The target is a dioxygenase from Leptospiraceae, possibly a single domain of it.

Target sequence: MIIVEGIDYIVIPTGDLDSTVKFYSELFDFETIEERSGEFAIMGLDNVNIKLLQLSGTKGALNDTKSPVISFVLDVDDFTEAIGELESKSIQIVKGPESRDGGEFLHFLDPSGNIIEINYKES

Starting nanobody (VHH): EVQLVESGGGLVQTGGSLRLSCTASGSISLPAAAGWYRQVPGTQYELVAGIFSLGYTSYEDSVKGRFTISRDNAKNTLYLQMNSLKPEDTGMYYCAGFDLSSYGLSWGQGTQVTVSS

Modelled complex:
Amino acid sequence: MIIVEGIDYIVIPTGDLDSTVKFYSELFDFETIEERSGEFAIMGLDNVNIKLLQLSGTKGALNDTKSPVISFVLDVDDFTEAIGELESKSIQIVKGPESRDGGEFLHFLDPSGNIIEINYKES
Amino acid sequence: EVQLVESGGGLVQTGGSLRLSCTASGSISLPAAAGWYRQVPGTQYELVAGIFSLGYTSYEDSVKGRFTISRDNAKNTLYLQMNSLKPEDTGMYYCAGFDLSSYGLSWGQGTQVTVSS
Repeated sequence: MIIVEGIDYIVIPTGDLDSTVKFYSELFDFETIEERSGEFAIMGLDNVNIKLLQLSGTKGALNDTKSPVISFVLDVDDFTEAIGELESKSIQIVKGPESRDGGEFLHFLDPSGNIIEINYKES
Repeated sequence: EVQLVESGGGLVQTGGSLRLSCTASGSISLPAAAGWYRQVPGTQYELVAGIFSLGYTSYEDSVKGRFTISRDNAKNTLYLQMNSLKPEDTGMYYCAGFDLSSYGLSWGQGTQVTVSS
């Protein structure tokens, strides 16, 4: 048995580190905790940390995984404002909004081609 | 029926240039994600250049500084400008784009690039 104390960070493969840091900062309000230029950035939001890991060449590029790398829960009653924000940044929704478990979810891509999910649930 | 159509391949001498074009239609979203793949016969496909959300780009190390990917949303067209071509760039080049209906990448039929020494 291996005992886990918690999640340190979720690793997200990244093609261009600077632009991807900007994306998560501006869209979700993540703040940089630690950064090594050209290698990685660790960003935090409340009790969630992500590590943007820059891969050389095209190794952080889009592949056909069909699965989100992460799902963020929003404290909202609908996606009206979230969709407006995505549209204002020219970010295309690639799946949803769709009903799920008393709420909705949708998917879009980050600047490295990772599938990102957001969701909300009715209280 | 064909949602991605490549053109612009051909025979060129070492040091020459080619510009590949790819026109998308149907359920293909070039703004979501798009790229150029190549295959040398008997090998795996490799992503040569990709263009992603917000127009950010990624290049395979051997083509950096020589190739430029771009996208024209008004024409629904993806480009690859290939400069300073080398014999090792010879291969079949495929356009790929995110397909909203299949929720993954869709591919064109390919265009041949041959670089003579």

The site spans target strand residues H107, L109 and I115, helical residues S19, F23 and K89, and loops around D16, L62, V94 and P111. Numbering is sequential along each chain, with no antibody scheme. Nothing here is measured experimentally; all structures and binding effects are computed predictions. Each round alters the parent, the best design so far.

Round 1 makes S29A+P31G in CDR1, where S29 hydrogen-bonds to target Q92 and P31 only grazes it. Would this be a step backward for the binder?

Result: No, a predicted step forward, and both changes are kept. The hydrogen bond goes, but binder A32 gains contact with target L109. Replacing rigid proline with glycine may let the loop settle, though neither change is tested alone.

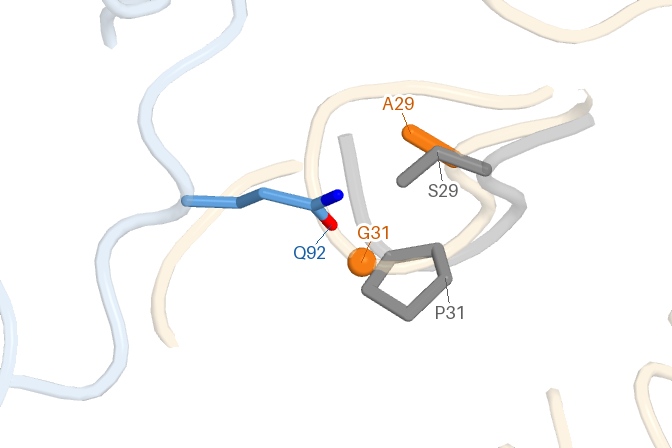
S29A+P31G beside target Q92, with old side chains gray, new ones orange and target residues blue. Dashes in these pictures mark polar contacts in a single prediction; the discussion ignores those that don't recur across predictions.

Round 2 makes S58P in CDR2, where serine brushes target G15, G57, T58 and A61. If built, would this variant beat the parent?

Result: Probably not; it is predicted to fall short, and the parent stays. Proline holds no steady contact. Binder L54 and Y56 gain target F23 and D16 respectively, but S53 loses its hydrogen bond to target L109, and Y56 leaves target P111. Proline's constrained backbone may distort CDR2.

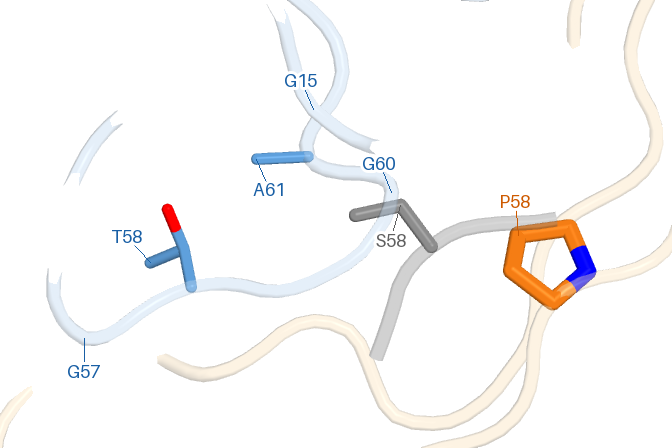
S58P with target G15, G57, T58 and A61.

Round 3 makes A33G+Y59W. A33 in CDR1 lightly meets target L62 and L109, while Y59 in CDR2 skims target G57 and T58. Is the effect on affinity positive, negative or null?

Result: Strongly negative in the prediction, so both are dropped. W59 has no lasting contact, and binder A32, L47 and F52 lose packing against target L109, T58 and A61 respectively. New hydrogen bonds to target Q92 and E26 apparently cannot compensate.

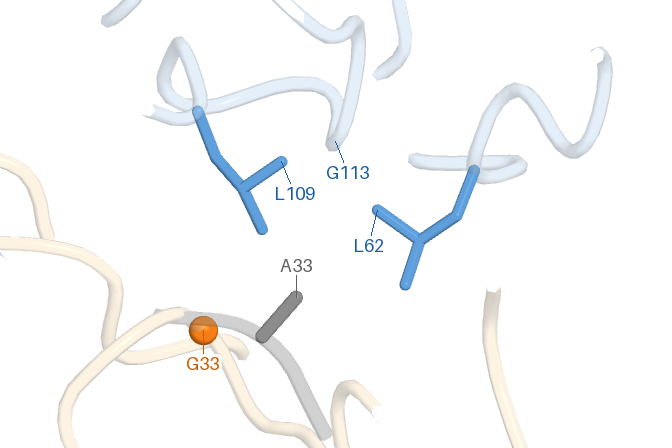
A33G with target L62, L109 and G113.

Round 4 makes Y103L+L105R in CDR3. Y103 nestles among target K66, V94, K95, H107 and I115, hydrogen-bonding to H107; L105 rests against target L62 and D64. Claim: the variant binds better than the parent. Agree or disagree?

Result: Disagree; predicted binding is far worse, and the pair is discarded. The variant cannot be placed reliably on the target. Leucine lacks tyrosine's ring and hydroxyl, and arginine brings charge to a partly hydrophobic contact, so either could be responsible.

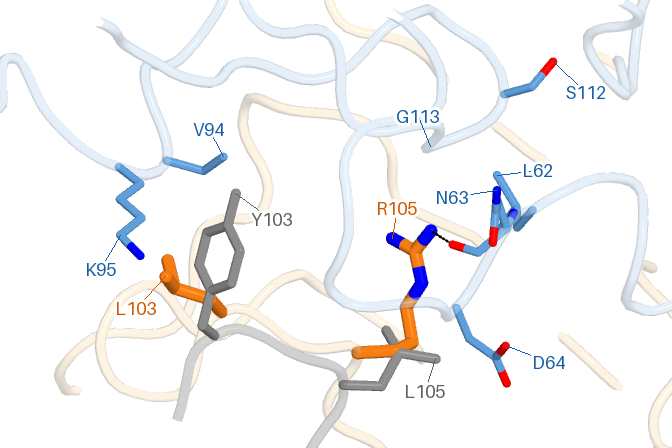
Y103L+L105R with target L62, D64, V94 and K95.

Round 5 makes F98L in CDR3, whose phenylalanine lies against target V94 and L109. Would swapping the parent for this variant improve the binder?

Result: No, a large predicted setback, so F98 stays. No dependable binding arrangement emerges. Since leucine is also hydrophobic, this patch probably needs the reach or flat shape of the ring.

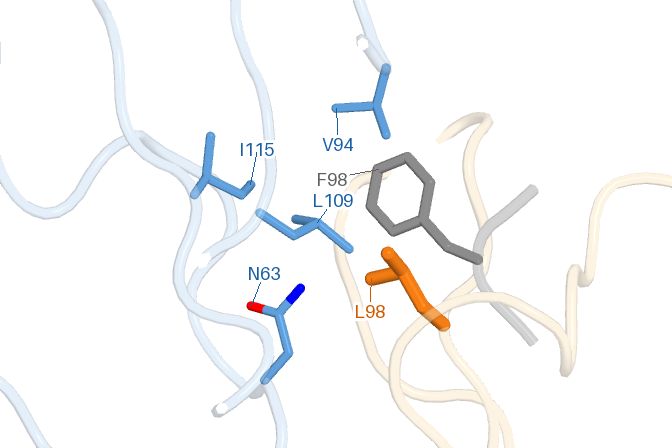
F98L with target V94, L109 and I115.

Round 6 makes L54Q+S102L. L54 in CDR2 leans on target K89, and S102 in CDR3 just reaches target K66. Is binding increased, decreased or unchanged?

Result: Increased, as modelled, and both changes carry forward. Q54 hydrogen-bonds to the backbone of target K89 and contacts I91, while L102 bonds through its own backbone to target K66. Glutamine's length and amide tip seem suited to exposed backbone, but the two contributions cannot be separated.

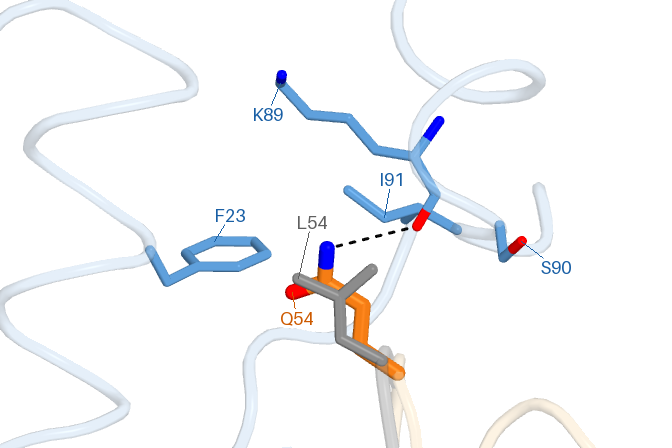
L54Q with target F23, K89, S90 and I91.

Round 7 makes Y103P+L105I. Y103 still occupies the patch around target H107, and L105 sits against target L62. Would this be a step backward?

Result: Yes, predicted binding worsens sharply, and the parent stands. The modelled complex is too uncertain to read contacts from. Proline removes the aromatic ring and restricts the backbone, while isoleucine branches closer to it; either may reshape CDR3.

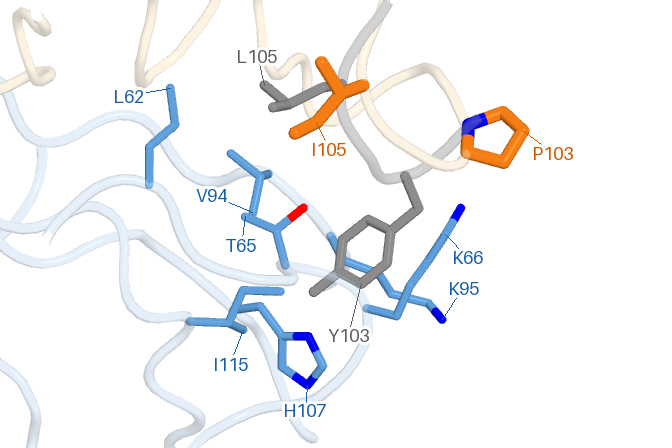
Y103P+L105I laid onto the parent's pose, with target L62, K66, V94, H107 and I115.

Round 8 makes A32Y+Q54P. A32 in CDR1 touches target L109, and Q54 engages target K89 and I91. If built, would this variant outperform the parent?

Result: Probably not; it is expected to fall far short and is set aside. Its position on the target is unresolved. Tyrosine may crowd a space sized for alanine, and proline cannot supply glutamine's hydrogen bond.

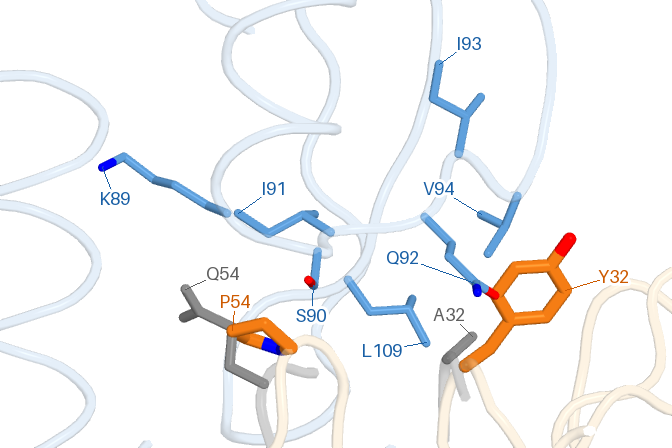
A32Y+Q54P with target K89, I91, Q92 and L109.

Round 9 makes F52T+Y59N in CDR2. F52 spans target A61, L62, P111, S112 and G113, whereas Y59 only skirts target G57 and T58. Is the effect on affinity positive, negative or null?

Result: Negative by a wide computed margin, and neither change is kept. T52 retains only target P111. Binder A32 gains target Q92, but L47 and S53 lose their hydrogen bonds to target T58 and L109 respectively. Threonine is probably too small to bridge the two target loops, though Y59N may also contribute.

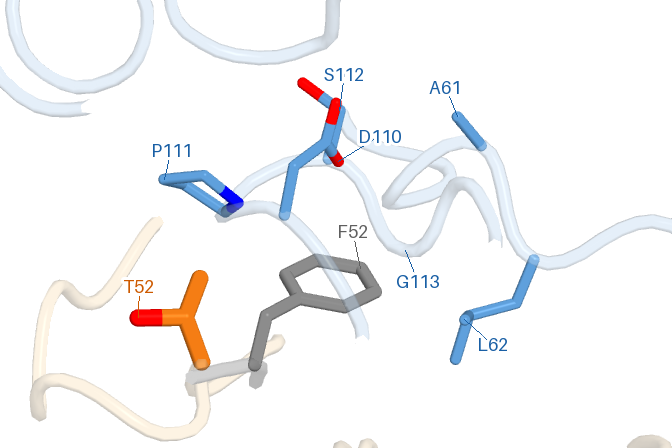
F52T with target A61, L62, P111, S112 and G113.

Round 10 makes S53T in CDR2, where serine hydrogen-bonds to the backbone of target L109. Claim: this variant is a better binder than the parent. Agree or disagree?

Result: Agree; it is predicted to bind better and becomes the parent. T53 trades that bond for packing against target F23, D110 and P111. Binder Y37 and L105 also gain hydrogen bonds to target L62 and D64 respectively. Threonine's extra methyl group plausibly fills space that serine leaves empty.

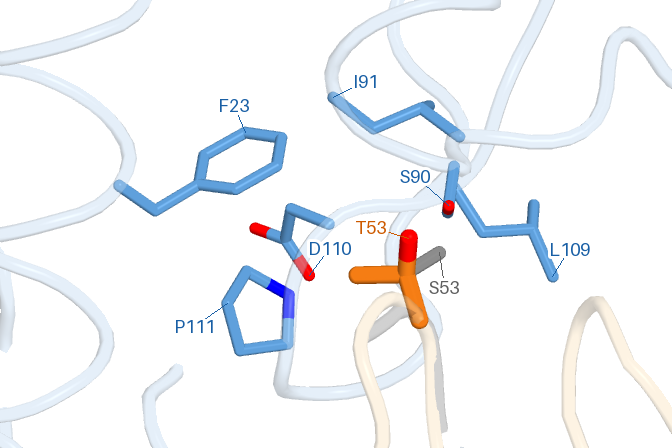
S53T with target F23, L109, D110 and P111.

Round 11 makes S58D+F98R. S58 sits loosely by target G15, G57, T58 and A61, and F98 covers target V94 and L109. Would adopting this variant be an improvement?

Result: No, a major predicted setback, and it is not adopted. No trustworthy placement is found. Burying arginine against hydrophobic residues is probably costly, in line with the sensitivity of F98 in round 5; aspartate's share is unknown.

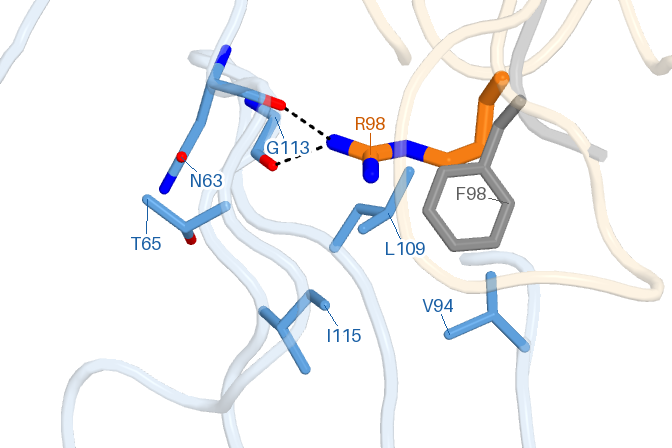
F98R with target V94, L109, G113 and I115.

Round 12 makes S58L, replacing the same serine that brushes target G15, G57, T58 and A61. Is binding increased, decreased or unchanged?

Result: Predicted binding is increased, and L58 joins the parent. It fits against target G15, D16 and T58. Leucine likely closes a gap that serine cannot span, without proline's backbone restriction.

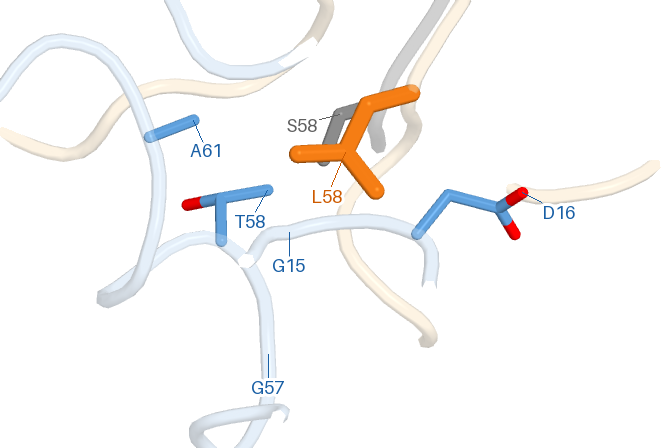
S58L with target G15, D16, G57 and T58.

Round 13 makes L58A+Y103L. L58 contacts target G15, D16 and T58, while Y103 contacts target K66, V94, K95, H107 and I115. Would this set the binder back?

Result: Yes, modelled binding worsens greatly, so the parent remains. A58 hardly reaches target T58, and L103 keeps only target K95, with no bond to H107. Both smaller side chains give up contact, which probably explains the decline.

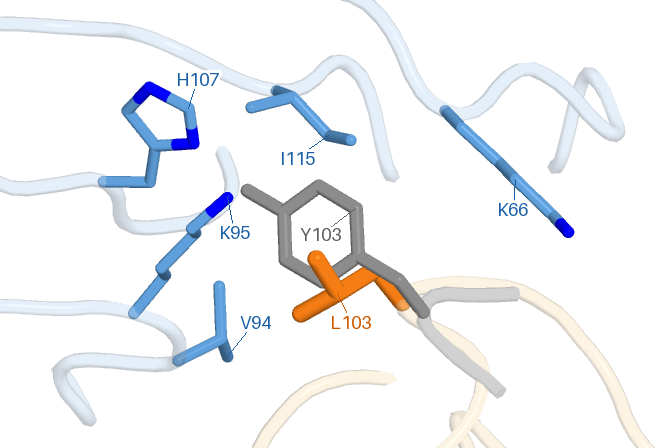
Y103L with target K66, V94, K95, H107 and I115.

Round 14 makes L58K+L105W. L58 lies against target G15, D16 and T58, and L105 against target L62. Assuming it were built, would this variant beat the parent?

Result: Probably not; it is predicted to trail badly and is dropped. K58 hydrogen-bonds to the backbone of target G15 and G57 but gives up D16 and T58. W105 still meets target L62, and binder L102 picks up a backbone bond to target K66. These contacts do not readily explain so large a loss; stripping water from lysine or accommodating tryptophan may be costly.

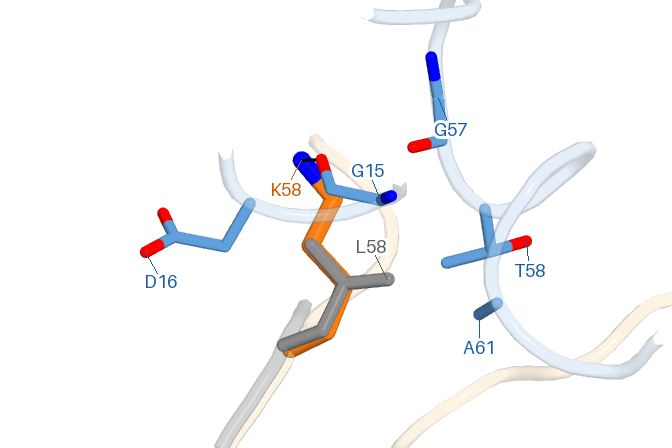
L58K with target G15, D16, G57 and T58.

Round 15 makes L58F+Y59S. L58 fills the space by target G15, D16 and T58, and Y59 has marginal contact with target T58. Is the effect on affinity positive, negative or null?

Result: Strongly negative by prediction, leaving the parent in place. F58 contacts target K59 instead, and S59 has no steady partner. Binder L47 loses its hold on target T58, and F52 loses target A61. The ring may fit poorly at 58, or Y59 may support its neighbours: every variant replacing it also loses some L47 contact.

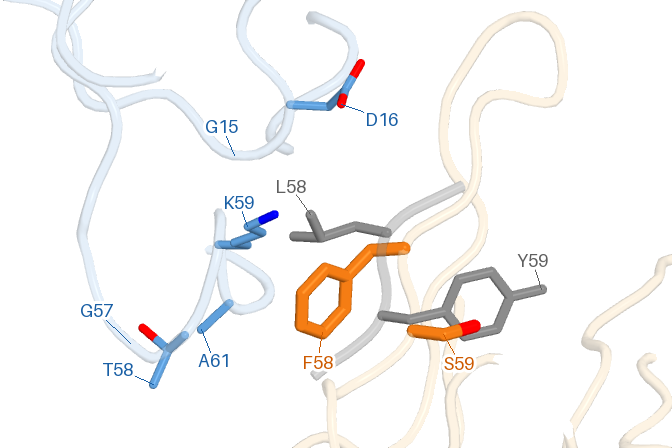
L58F+Y59S with target G15, D16, T58 and K59.

Round 16 makes F52R+G104E. F52 bridges the target loops carrying L62 and P111, while G104 in CDR3 grazes target D64 and K66. Claim: the variant binds better than the parent. Agree or disagree?

Result: Disagree; it is predicted to bind far worse and is not kept. No convincing complex emerges. Arginine may suit the ring's snug seat poorly, and glutamate adds bulk and like charge near target D64.

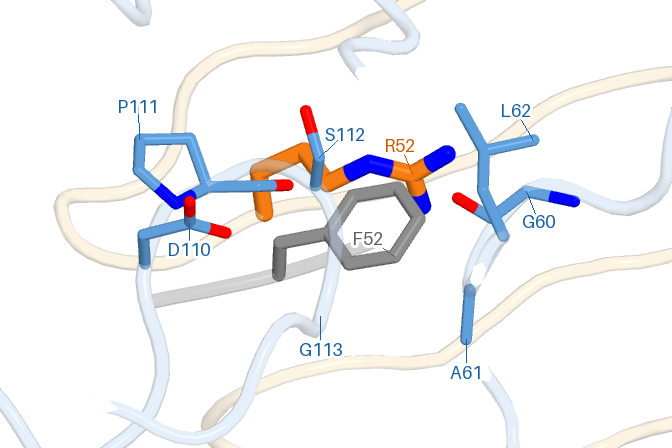
F52R with target A61, L62, P111, S112 and G113.

The best design overall comes from round 12. It carries S29A+P31G+S53T+L54Q+S58L+S102L and is predicted to bind far better than the start, with a confidently modelled interface.

Final sequence: EVQLVESGGGLVQTGGSLRLSCTASGSIALGAAAGWYRQVPGTQYELVAGIFTQGYTLYEDSVKGRFTISRDNAKNTLYLQMNSLKPEDTGMYYCAGFDLSLYGLSWGQGTQVTVSS

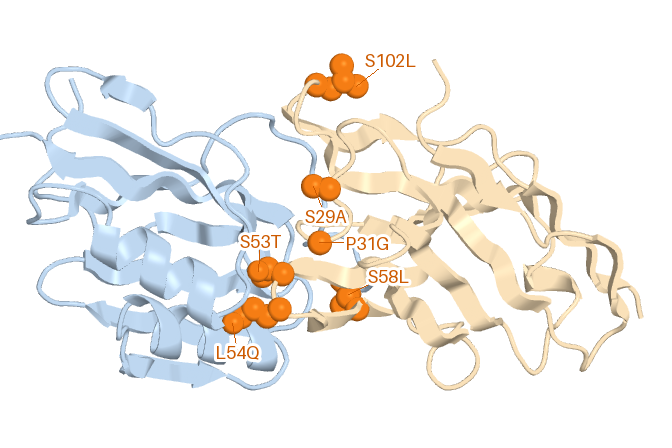
The final complex, with the target pale blue, the binder pale orange and side chains that differ from the start as orange spheres.

What does this target want from a binder? The predictions favor three aromatic anchors: F52 between target L62 and P111, F98 over target V94 and L109, and Y103 hydrogen-bonded to target H107. Only F98 is tested alone, but every variant replacing any of them fares far worse.

Around these, the predictions favor threonine at binder position 53, beside target F23, and leucine at 58, beside target G15 and D16. The best design also has a small A32 against target L109, a polar Q54 reaching the backbone of target K89, framework L47 holding target T58, and hydrophobic L105 on target L62.

They argue against proline at 58 and, from paired changes only, against charge at the anchors, proline at 54 or 103, and replacing Y59 or L105. Extra hydrogen bonds do not guarantee better predicted binding, especially when close packing is lost along the way.